# Substitutions in an antibody Fv directed at a bacterial family 2 glycosyltransferase

The modelled binding site spans strands, neighbouring helical segments and a tryptophan-bearing loop of a bacterial glycosyltransferase family 2 protein. The binder covering it is an antibody Fv. All structures and effects described here come from computation, not from experiment.

Target sequence: MMDNFPSVSIVIVNLNGKHHLHDCFQSIQRLNYPKDKIEVILVDNGSTDGSVEYVSKKFSWVKLICN

Starting design: VH: EVQLVQSGAEVKKPGESLKISCRGSGYTNINFWIGWVRQMPGKGLEWMGIIHYLTSDTRYSPSFQGQVTISADKSINTAYLQWSSLKASDTAMYYCARAEYILLLEVLTFQYWGQGTLVTVSS VL: DIQMTQSPSSLSASVGDRVTITCRASQSIGSYLNWYQQKPGKTPKLLIYAASYLYSGVPSRFSGSGSGTDFTLTISSLQPEDFATYYCQQVYDEDNLSFGQGTKVEIK

Predicted complex (target, then binder):
């Protein structure tokens, strides 16, 4: 009930941006914020560059939604 | 909401093959695993193995390696557990469960469970 | 292989009692431990993840503690619907997500 750190959802939209995803998610992991209070959602809009496979393997904690 | 529906109960004889299924629905997040868990009559839960929905990466408990095959068909959102030759000792309840990592904690958890498939193997 | 040993194997308690169940890992697993409840004839359900985090929708009378090798599930005030078997599961070694043998809780 008493919570100084509200829950946060970070939504990232992606289309063929694989080359940016590593630094983006790694930066989120380094945030000075409780890890039990952050969810991260990648919304992929039909990438063909291997973005979805890359994220599922390298950032297992990311929720994936494919449009 | 996520739902897992398993195939119906089976009564088999030793030596017969069997493939049971776990069909999922209600997905928005597709970054998950499907695991199989055995519960022998009156006994506890035993982890058998898991398969990743997207990559088909498959891992087996050492106790079940070579004893069963875990597979998936993404086109129909279905995972399978398969025996080539059943034994009487395979009589048990078999659960499928969906596992995901929770938040940035990176802790794999079995959050959604199928209703179970009772497999009876007797002469 | 990481072996998970629960104690006691079974217990009987009255409604309102504080119930404590322990789980011991054969090697350190950090906080990579989950707790599940299975009522008779029903499917398991997740209670606690990462040793101490309460899963959504689980009553606040349930709590988890511990790290390393020794873990505890506590029910602060036992209710009739808590008659069930409780399982710990280590998720440190993702190549063998082993369960404890279970603790059966019976209401007197």
């Amino acid at each position: 009930m008493m919570d100084n750190f509200p829950s946060v959802s970070i939504v990232i939209v992606n289309l063929n941006g694989k080359h940016h995803l590593h630094d983006c998610f790694q930066s989120i992991q380094r945030l000075n914020y409780p890890k039990d209070k952050i969810e991260v959602i990648l919304v992929d809009n039909g990438s063909t560059d291997g973005s979805v496979e890359y994220v599922s393997k390298k950032f297992s904690w990311v929720k994936l939604i494919c449009n | 909401e996520v739902q897992l529906v398993q195939s119906g109960a089976e009564v088999k004889k030793p030596g017969e093959s069997l493939k049971i299924s776990c069909r999922g629905s209600g997905y928005t997040n597709i970054n998950f695993w499907i695991g199989w868990v055995r519960q022998m009559p009156g006994k506890g839960l035993e982890w058998m193995g898991i398969i990743h929905y997207l990559t088909s990466d498959t891992r087996y408990s050492p106790s079940f390696q070579g004893q069963v095959t875990i597979s998936a068909d993404k086109s129909i959102n279905t995972a399978y557990l398969q025996w080539s030759s059943l034994k009487a000792s395979d009589t048990a309840m078999y659960y499928c469960a969906r596992a995901e990592y929770i938040l940035l904690l990176e802790v794999l958890t079995f959050q959604y469970w199928g209703q179970g498939t009772l497999v009876t193997v007797s002469s | 292989d990481i072996q998970m040993t629960q104690s006691p194997s079974s217990l009987s308690a009255s409604v309102g009692d504080r119930v404590t169940i322990t789980c011991r890992a054969s090697q350190s697993i950090g906080s990579y431990l989950n707790w599940y409840q299975q009522k008779p004839g029903k499917t398991p359900k997740l209670l606690i993840y990462a040793a101490s985090y309460l899963y959504s929708g689980v009553p606040s009378r349930f709590s988890g503690s511990g790290s390393g090798t020794d873990f505890t599930l506590t029910i602060s005030s036992l209710q009739p619907e808590d008659f069930a078997t409780y399982y710990c599961q280590q998720v440190y070694d993702e190549d063998n997500l082993s369960f404890g043998q279970g603790t059966k809780v019976e209401i007197k």

Residues are numbered sequentially along each chain, not by an antibody scheme. Initially, heavy CDR-H1 lies along the target strand around L64, CDR-H2 meets target K57, and CDR-H3 covers target I28, Q29, K35, D36, I38, E39, S60 and W61. Light Y53 rests against target D36. Each variant is compared with its parent, the best design so far, which changes only where stated.

## 1. Heavy N31F/L105R

Heavy N31F/L105R has a strongly negative predicted effect. In the parent, heavy N31 hydrogen-bonds to the backbone of target S60 and V62, while heavy L105 lies against target K35 and D36. The variant cannot be placed reliably. Phenylalanine lacks the amide needed for those bonds, but either substitution could be responsible.

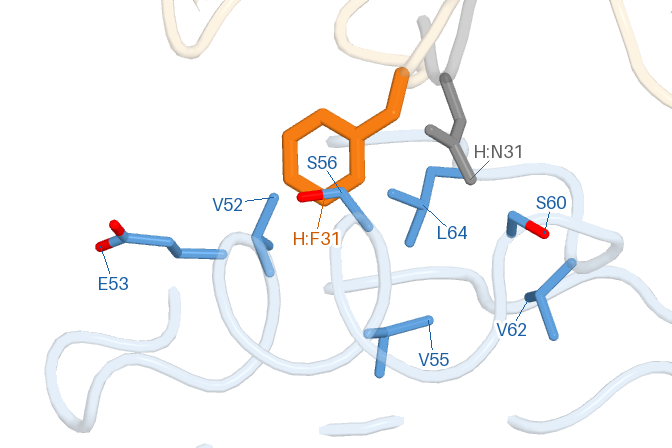
Heavy N31F is overlaid on the parent's pose near target S56, S60, V62 and L64, with the old side chain gray, the new one orange and the target blue. Here and below, any dashes link polar atoms that lie close in one sampled model; some don't hold up in repeat predictions, and the text doesn't count them.

## 2. Heavy Y101W/E106D

The predicted effect of heavy Y101W/E106D is negative. Tryptophan keeps the tyrosine's packing against target S60 and W61. Heavy E106 hydrogen-bonds to target Q29 and W61, whereas aspartate makes no lasting contact. Being one methylene shorter, it probably falls out of reach, although its effect is not isolated.

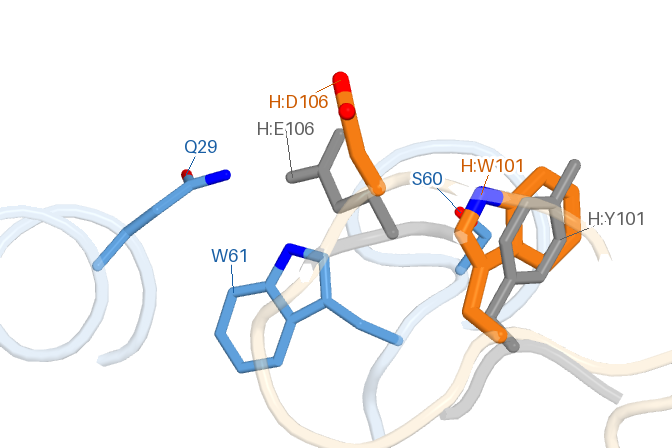
Heavy Y101W/E106D is shown with target Q29, S60 and W61.

## 3. Heavy L105V

For heavy L105V, the predicted effect is strongly negative. Leucine packs against target K35 and D36, but the valine variant has no dependable binding geometry. A shorter, β-branched side chain may fit poorly within this particular CDR-H3 sequence.

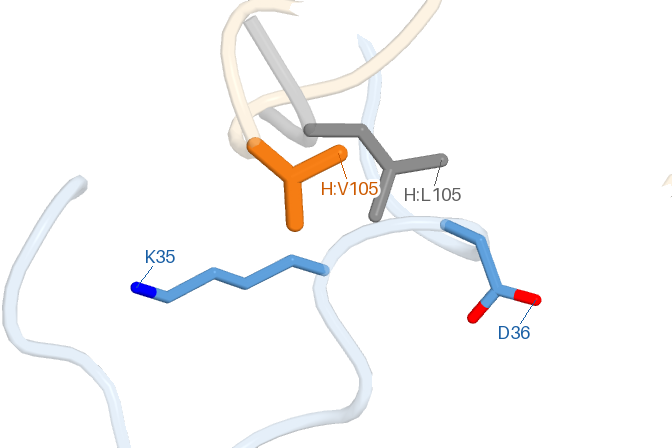
Heavy L105V is shown beside target K35 and D36.

## 4. Heavy L105P

Heavy L105P gives a negative predicted effect. The variant's placement is uncertain, so the fate of the contacts with target K35 and D36 is unknown. Proline restricts the backbone and removes its amide hydrogen, which could distort the loop.

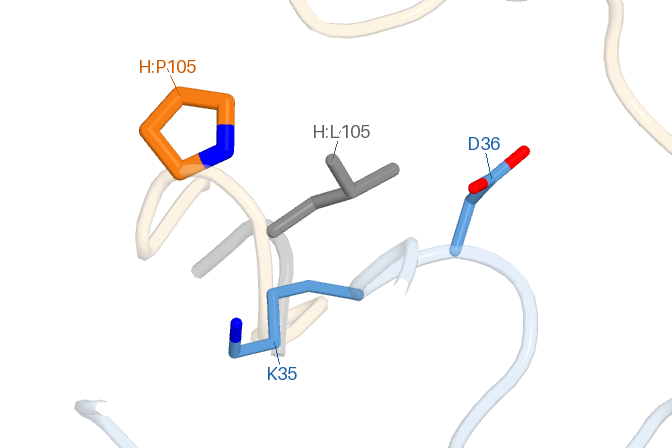
Heavy L105P appears with target K35 and D36.

## 5. Heavy N31R/Y101R

With heavy N31R/Y101R, the predicted effect is strongly negative. Long cationic side chains replace both the small amide that bonds to the target backbone and the ring that lies against target S60 and W61. No reliable complex emerges. Crowding or lost aromatic packing could contribute.

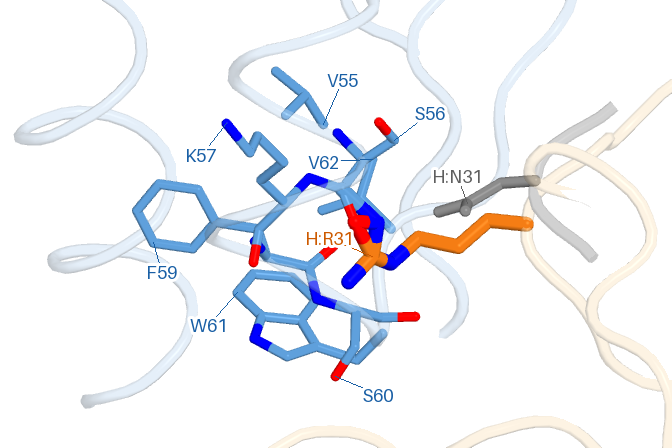
Heavy N31R is drawn near target S56, S60, W61 and V62.

## 6. Heavy N29I/L54N/L105Y

Heavy N29I/L54N/L105Y is strongly negative in its predicted effect. In the parent, heavy N29 packs against target K63 and hydrogen-bonds to the backbone of target L64, while heavy L54 grazes target V52, S56 and L64. Isoleucine cannot form that side-chain bond, and tyrosine adds bulk at heavy 105. Without a trustworthy model of the complex, the cause remains unresolved.

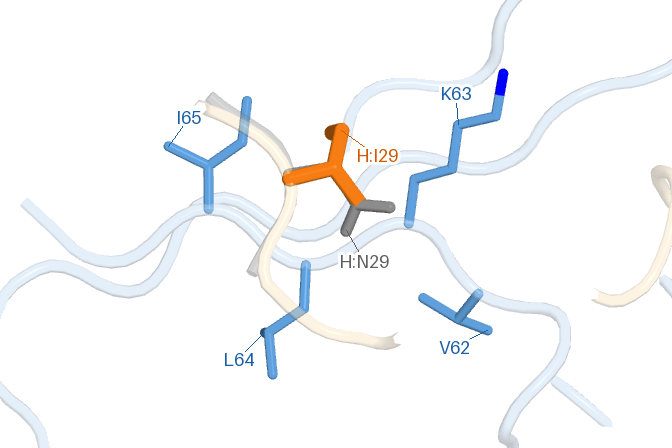
Heavy N29I is shown along target V62, K63, L64 and I65.

## 7. Heavy T55H

Heavy T55H has a positive predicted effect. Threonine packs only against target K57, whereas histidine also reaches target S56. The larger imidazole ring plausibly covers more of this helical surface, outweighing the loss of the hydrogen bond between heavy E106 and target W61. This variant becomes the parent.

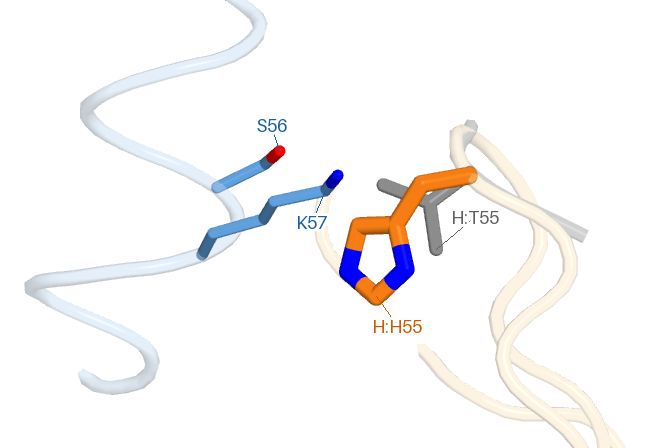
Heavy T55H appears beside target S56 and K57.

## 8. Heavy L103I/E106D

The predicted effect of heavy L103I/E106D is strongly negative. Isoleucine retains target I38 and E39 but releases D36, and aspartate loses target Q29 and W61. Between them, heavy L104 loses its backbone hydrogen bond with target K35, and heavy L105 leaves target D36. These neighbouring losses suggest that the whole CDR-H3 tip shifts.

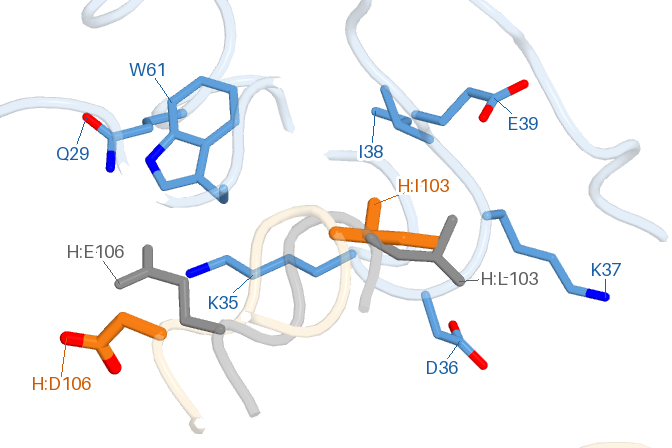
Heavy L103I/E106D is shown with target Q29, K35, D36, I38, E39 and W61.

## 9. Heavy E106F

Heavy E106F produces a strongly negative predicted effect. Phenylalanine packs against target Q29 and W61 but cannot reproduce the glutamate's hydrogen bond to Q29. Contact alone therefore seems insufficient here, and a polar group with enough reach appears to matter.

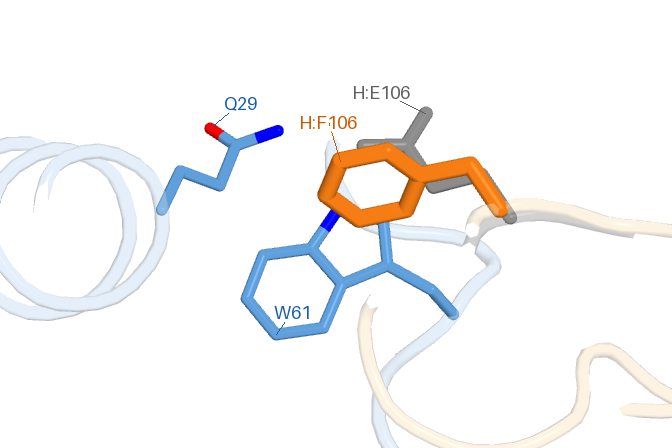
Heavy E106F is drawn with target Q29 and W61.

## 10. Heavy T28W/N29W and light Y53N

Combining heavy T28W/N29W with light Y53N has a negative predicted effect. Heavy 28 only skims target L64 and I65, before and after. Heavy W29 packs against target K63 and L64 but lacks the hydrogen bond to the L64 backbone, and light N53 keeps little contact with target D36. Either loss could contribute.

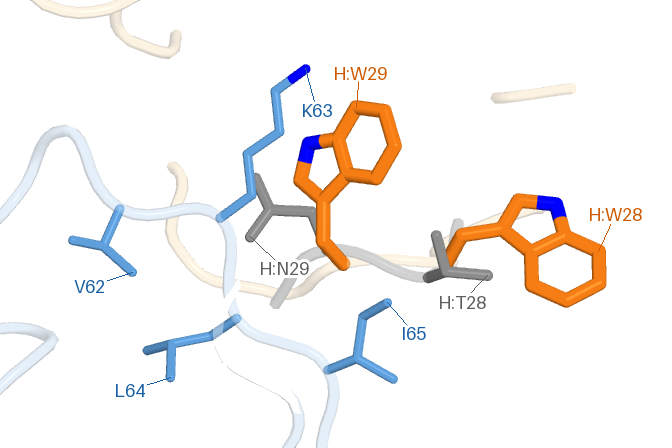
Heavy T28W/N29W is shown near target K63, L64 and I65.

## 11. Heavy I30F/H55T/I102S

For heavy I30F/H55T/I102S, the predicted effect is strongly negative. Heavy F30 preserves the backbone bond with target L64 and contact with C66, but no longer packs against L64. Threonine at heavy 55 merely brushes target S56, and heavy L103 loses target I38. Heavy 102 has no persistent contact in either form. Reduced packing at several sites is a plausible cause.

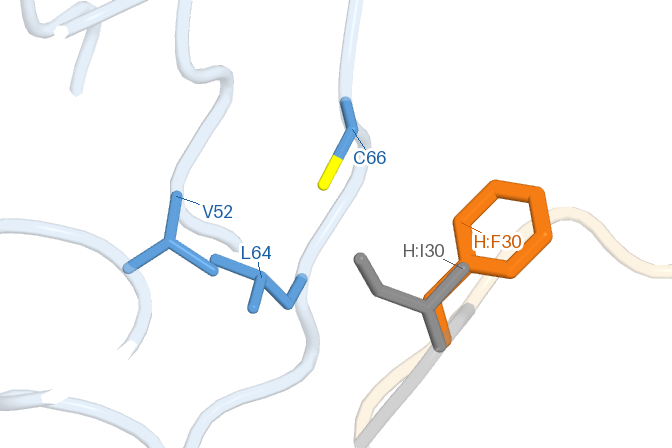
Heavy I30F appears with target V52, L64 and C66.

## 12. Heavy L103G/L104P/L105G

Heavy L103G/L104P/L105G has a strongly negative predicted effect. In this parent, heavy L104 sits among target I28, K35, I38 and W61 and forms backbone hydrogen bonds with K35 and I38. Proline contacts target Q29, I38 and W61 but makes neither bond, and the glycines offer only marginal contact. Heavy E106 regains its bond to target W61, apparently too little to offset the lost anchoring.

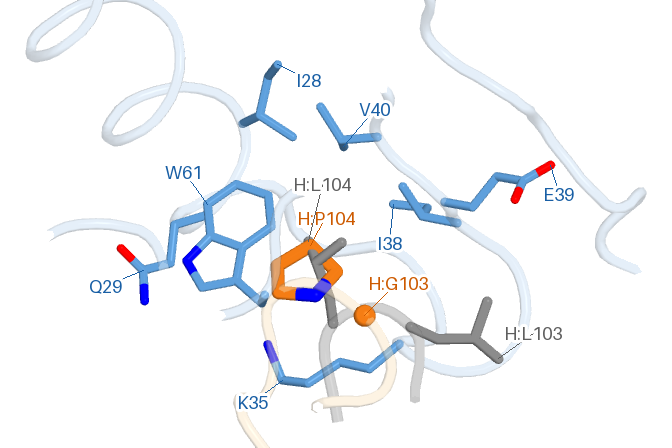
Heavy L103G/L104P is shown with target I28, Q29, K35, I38 and W61.

## 13. Heavy N31S/Y101F

Heavy N31S/Y101F yields a negative predicted effect. Serine keeps contact with target L64 but loses S56 and the bonds to the S60 and V62 backbone. Phenylalanine still packs against target S60 and W61, and heavy T28 gains target I65. The contacts point to the shorter serine as the likelier cause, without isolating it.

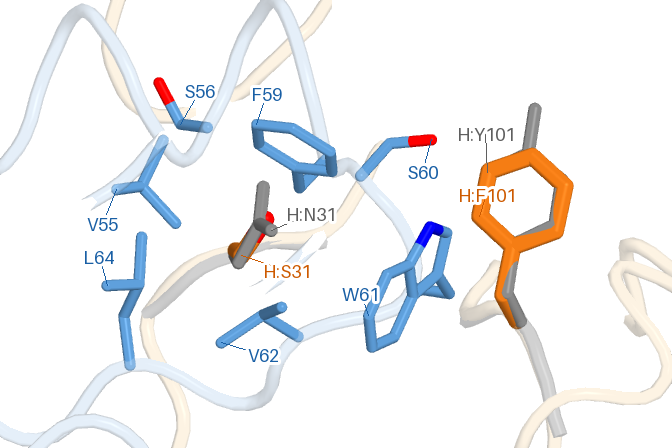
Heavy N31S/Y101F is drawn with target S56, S60, W61, V62 and L64.

## 14. Heavy N29Q/L104M

The predicted effect of heavy N29Q/L104M is positive. Glutamine retains an amide, the packing against target K63 and the bond to the L64 backbone. Methionine preserves the leucine's contacts and backbone bonds while adding target Q29. Its flexible chain may fit this largely hydrophobic patch better, although the two contributions cannot be separated. Both substitutions are carried forward.

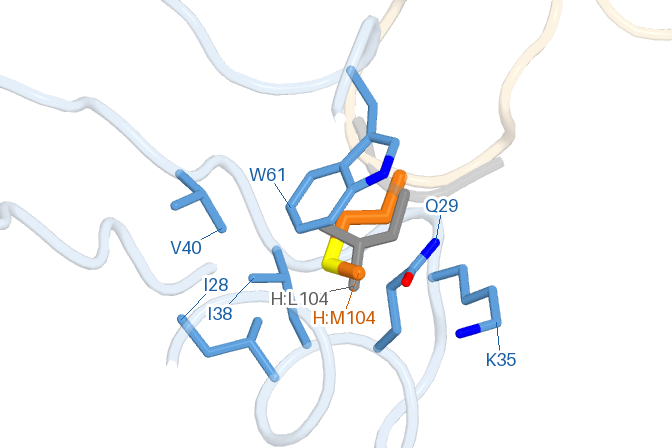
Heavy L104M appears among target I28, Q29, K35, I38 and W61.

## 15. Heavy L103G/L105V and light G30S

Heavy L103G/L105V with light G30S gives a positive predicted effect. Glycine trades packing against target D36, I38 and E39 for glancing contacts, valine maintains target K35 and D36, and light 30 has no stable target contact before or after. These contacts do not explain the gain.

Heavy L105V is strongly negative alone in variant 3, so its surroundings appear to matter. Glycine at heavy 103 or the inherited methionine at heavy 104 may help the loop accommodate it. All three substitutions are kept.

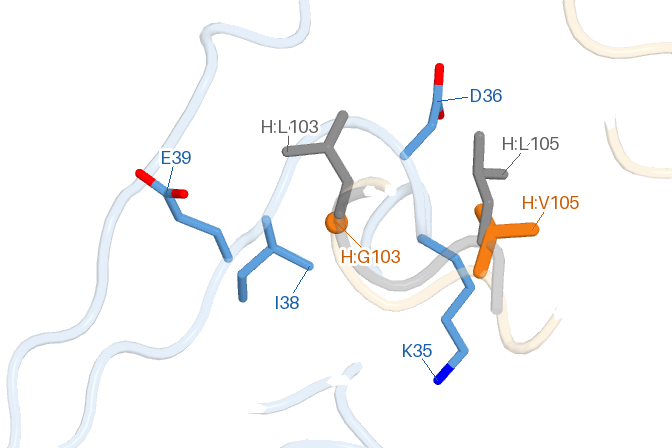
Heavy L103G/L105V is shown with target K35, D36, I38 and E39.

## 16. Heavy E106Y

Heavy E106Y has a negative predicted effect. Tyrosine stays against target W61 but loses the hydrogen bond to target Q29. Its hydroxyl, held on a rigid ring, presumably cannot take the carboxylate's place.

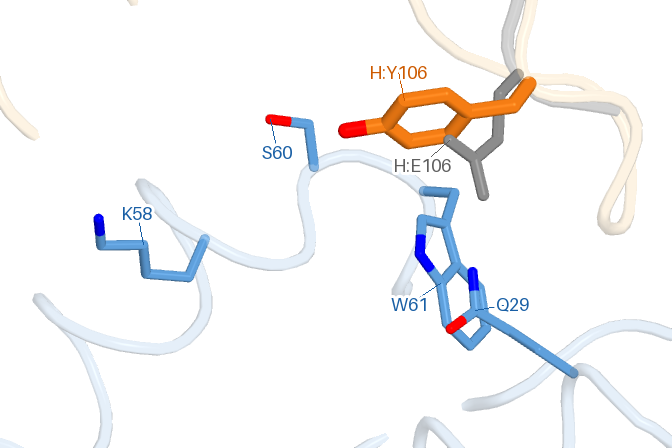
Heavy E106Y is drawn near target Q29, S60 and W61.

## Final design and target preferences

The best design is variant 15, which carries heavy N29Q/T55H/L103G/L104M/L105V and light G30S. Their combined predicted effect relative to the start is strongly positive, and the interface is modelled with confidence.

Final sequence: VH: EVQLVQSGAEVKKPGESLKISCRGSGYTQINFWIGWVRQMPGKGLEWMGIIHYLHSDTRYSPSFQGQVTISADKSINTAYLQWSSLKASDTAMYYCARAEYIGMVEVLTFQYWGQGTLVTVSS VL: DIQMTQSPSSLSASVGDRVTITCRASQSISSYLNWYQQKPGKTPKLLIYAASYLYSGVPSRFSGSGSGTDFTLTISSLQPEDFATYYCQQVYDEDNLSFGQGTKVEIK

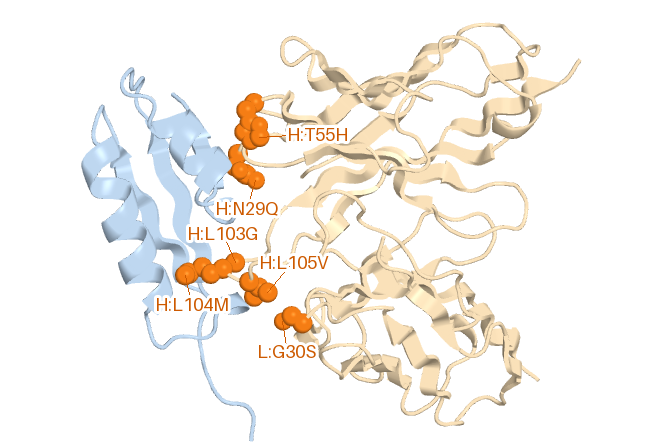
The final complex is shown with the target pale blue, the binder pale orange and side chains that differ from the start as orange spheres.

In CDR-H1, the predictions favor hydrogen bonds to the target backbone: an amide at heavy 29, isoleucine at heavy 30 pairing with and packing against target L64, and asparagine at heavy 31. Histidine is preferred to threonine at heavy 55, against target S56 and K57.

In CDR-H3, they favor a flexible hydrophobic residue at heavy 104 with its backbone bonds to target K35 and I38 intact, and glutamate at heavy 106 to reach target Q29. Heavy Y101 and light Y53 supply aromatic packing against target W61 and D36, respectively. Heavy 105 suits an aliphatic residue chosen together with its neighbours, while heavy 103 can do without a side chain.

The predictions argue against aromatic residues at heavy 106. With less certainty, because the substitutions come in combination, they also disfavor aspartate there, loss of the amides at heavy 29 and 31, and proline at heavy 104.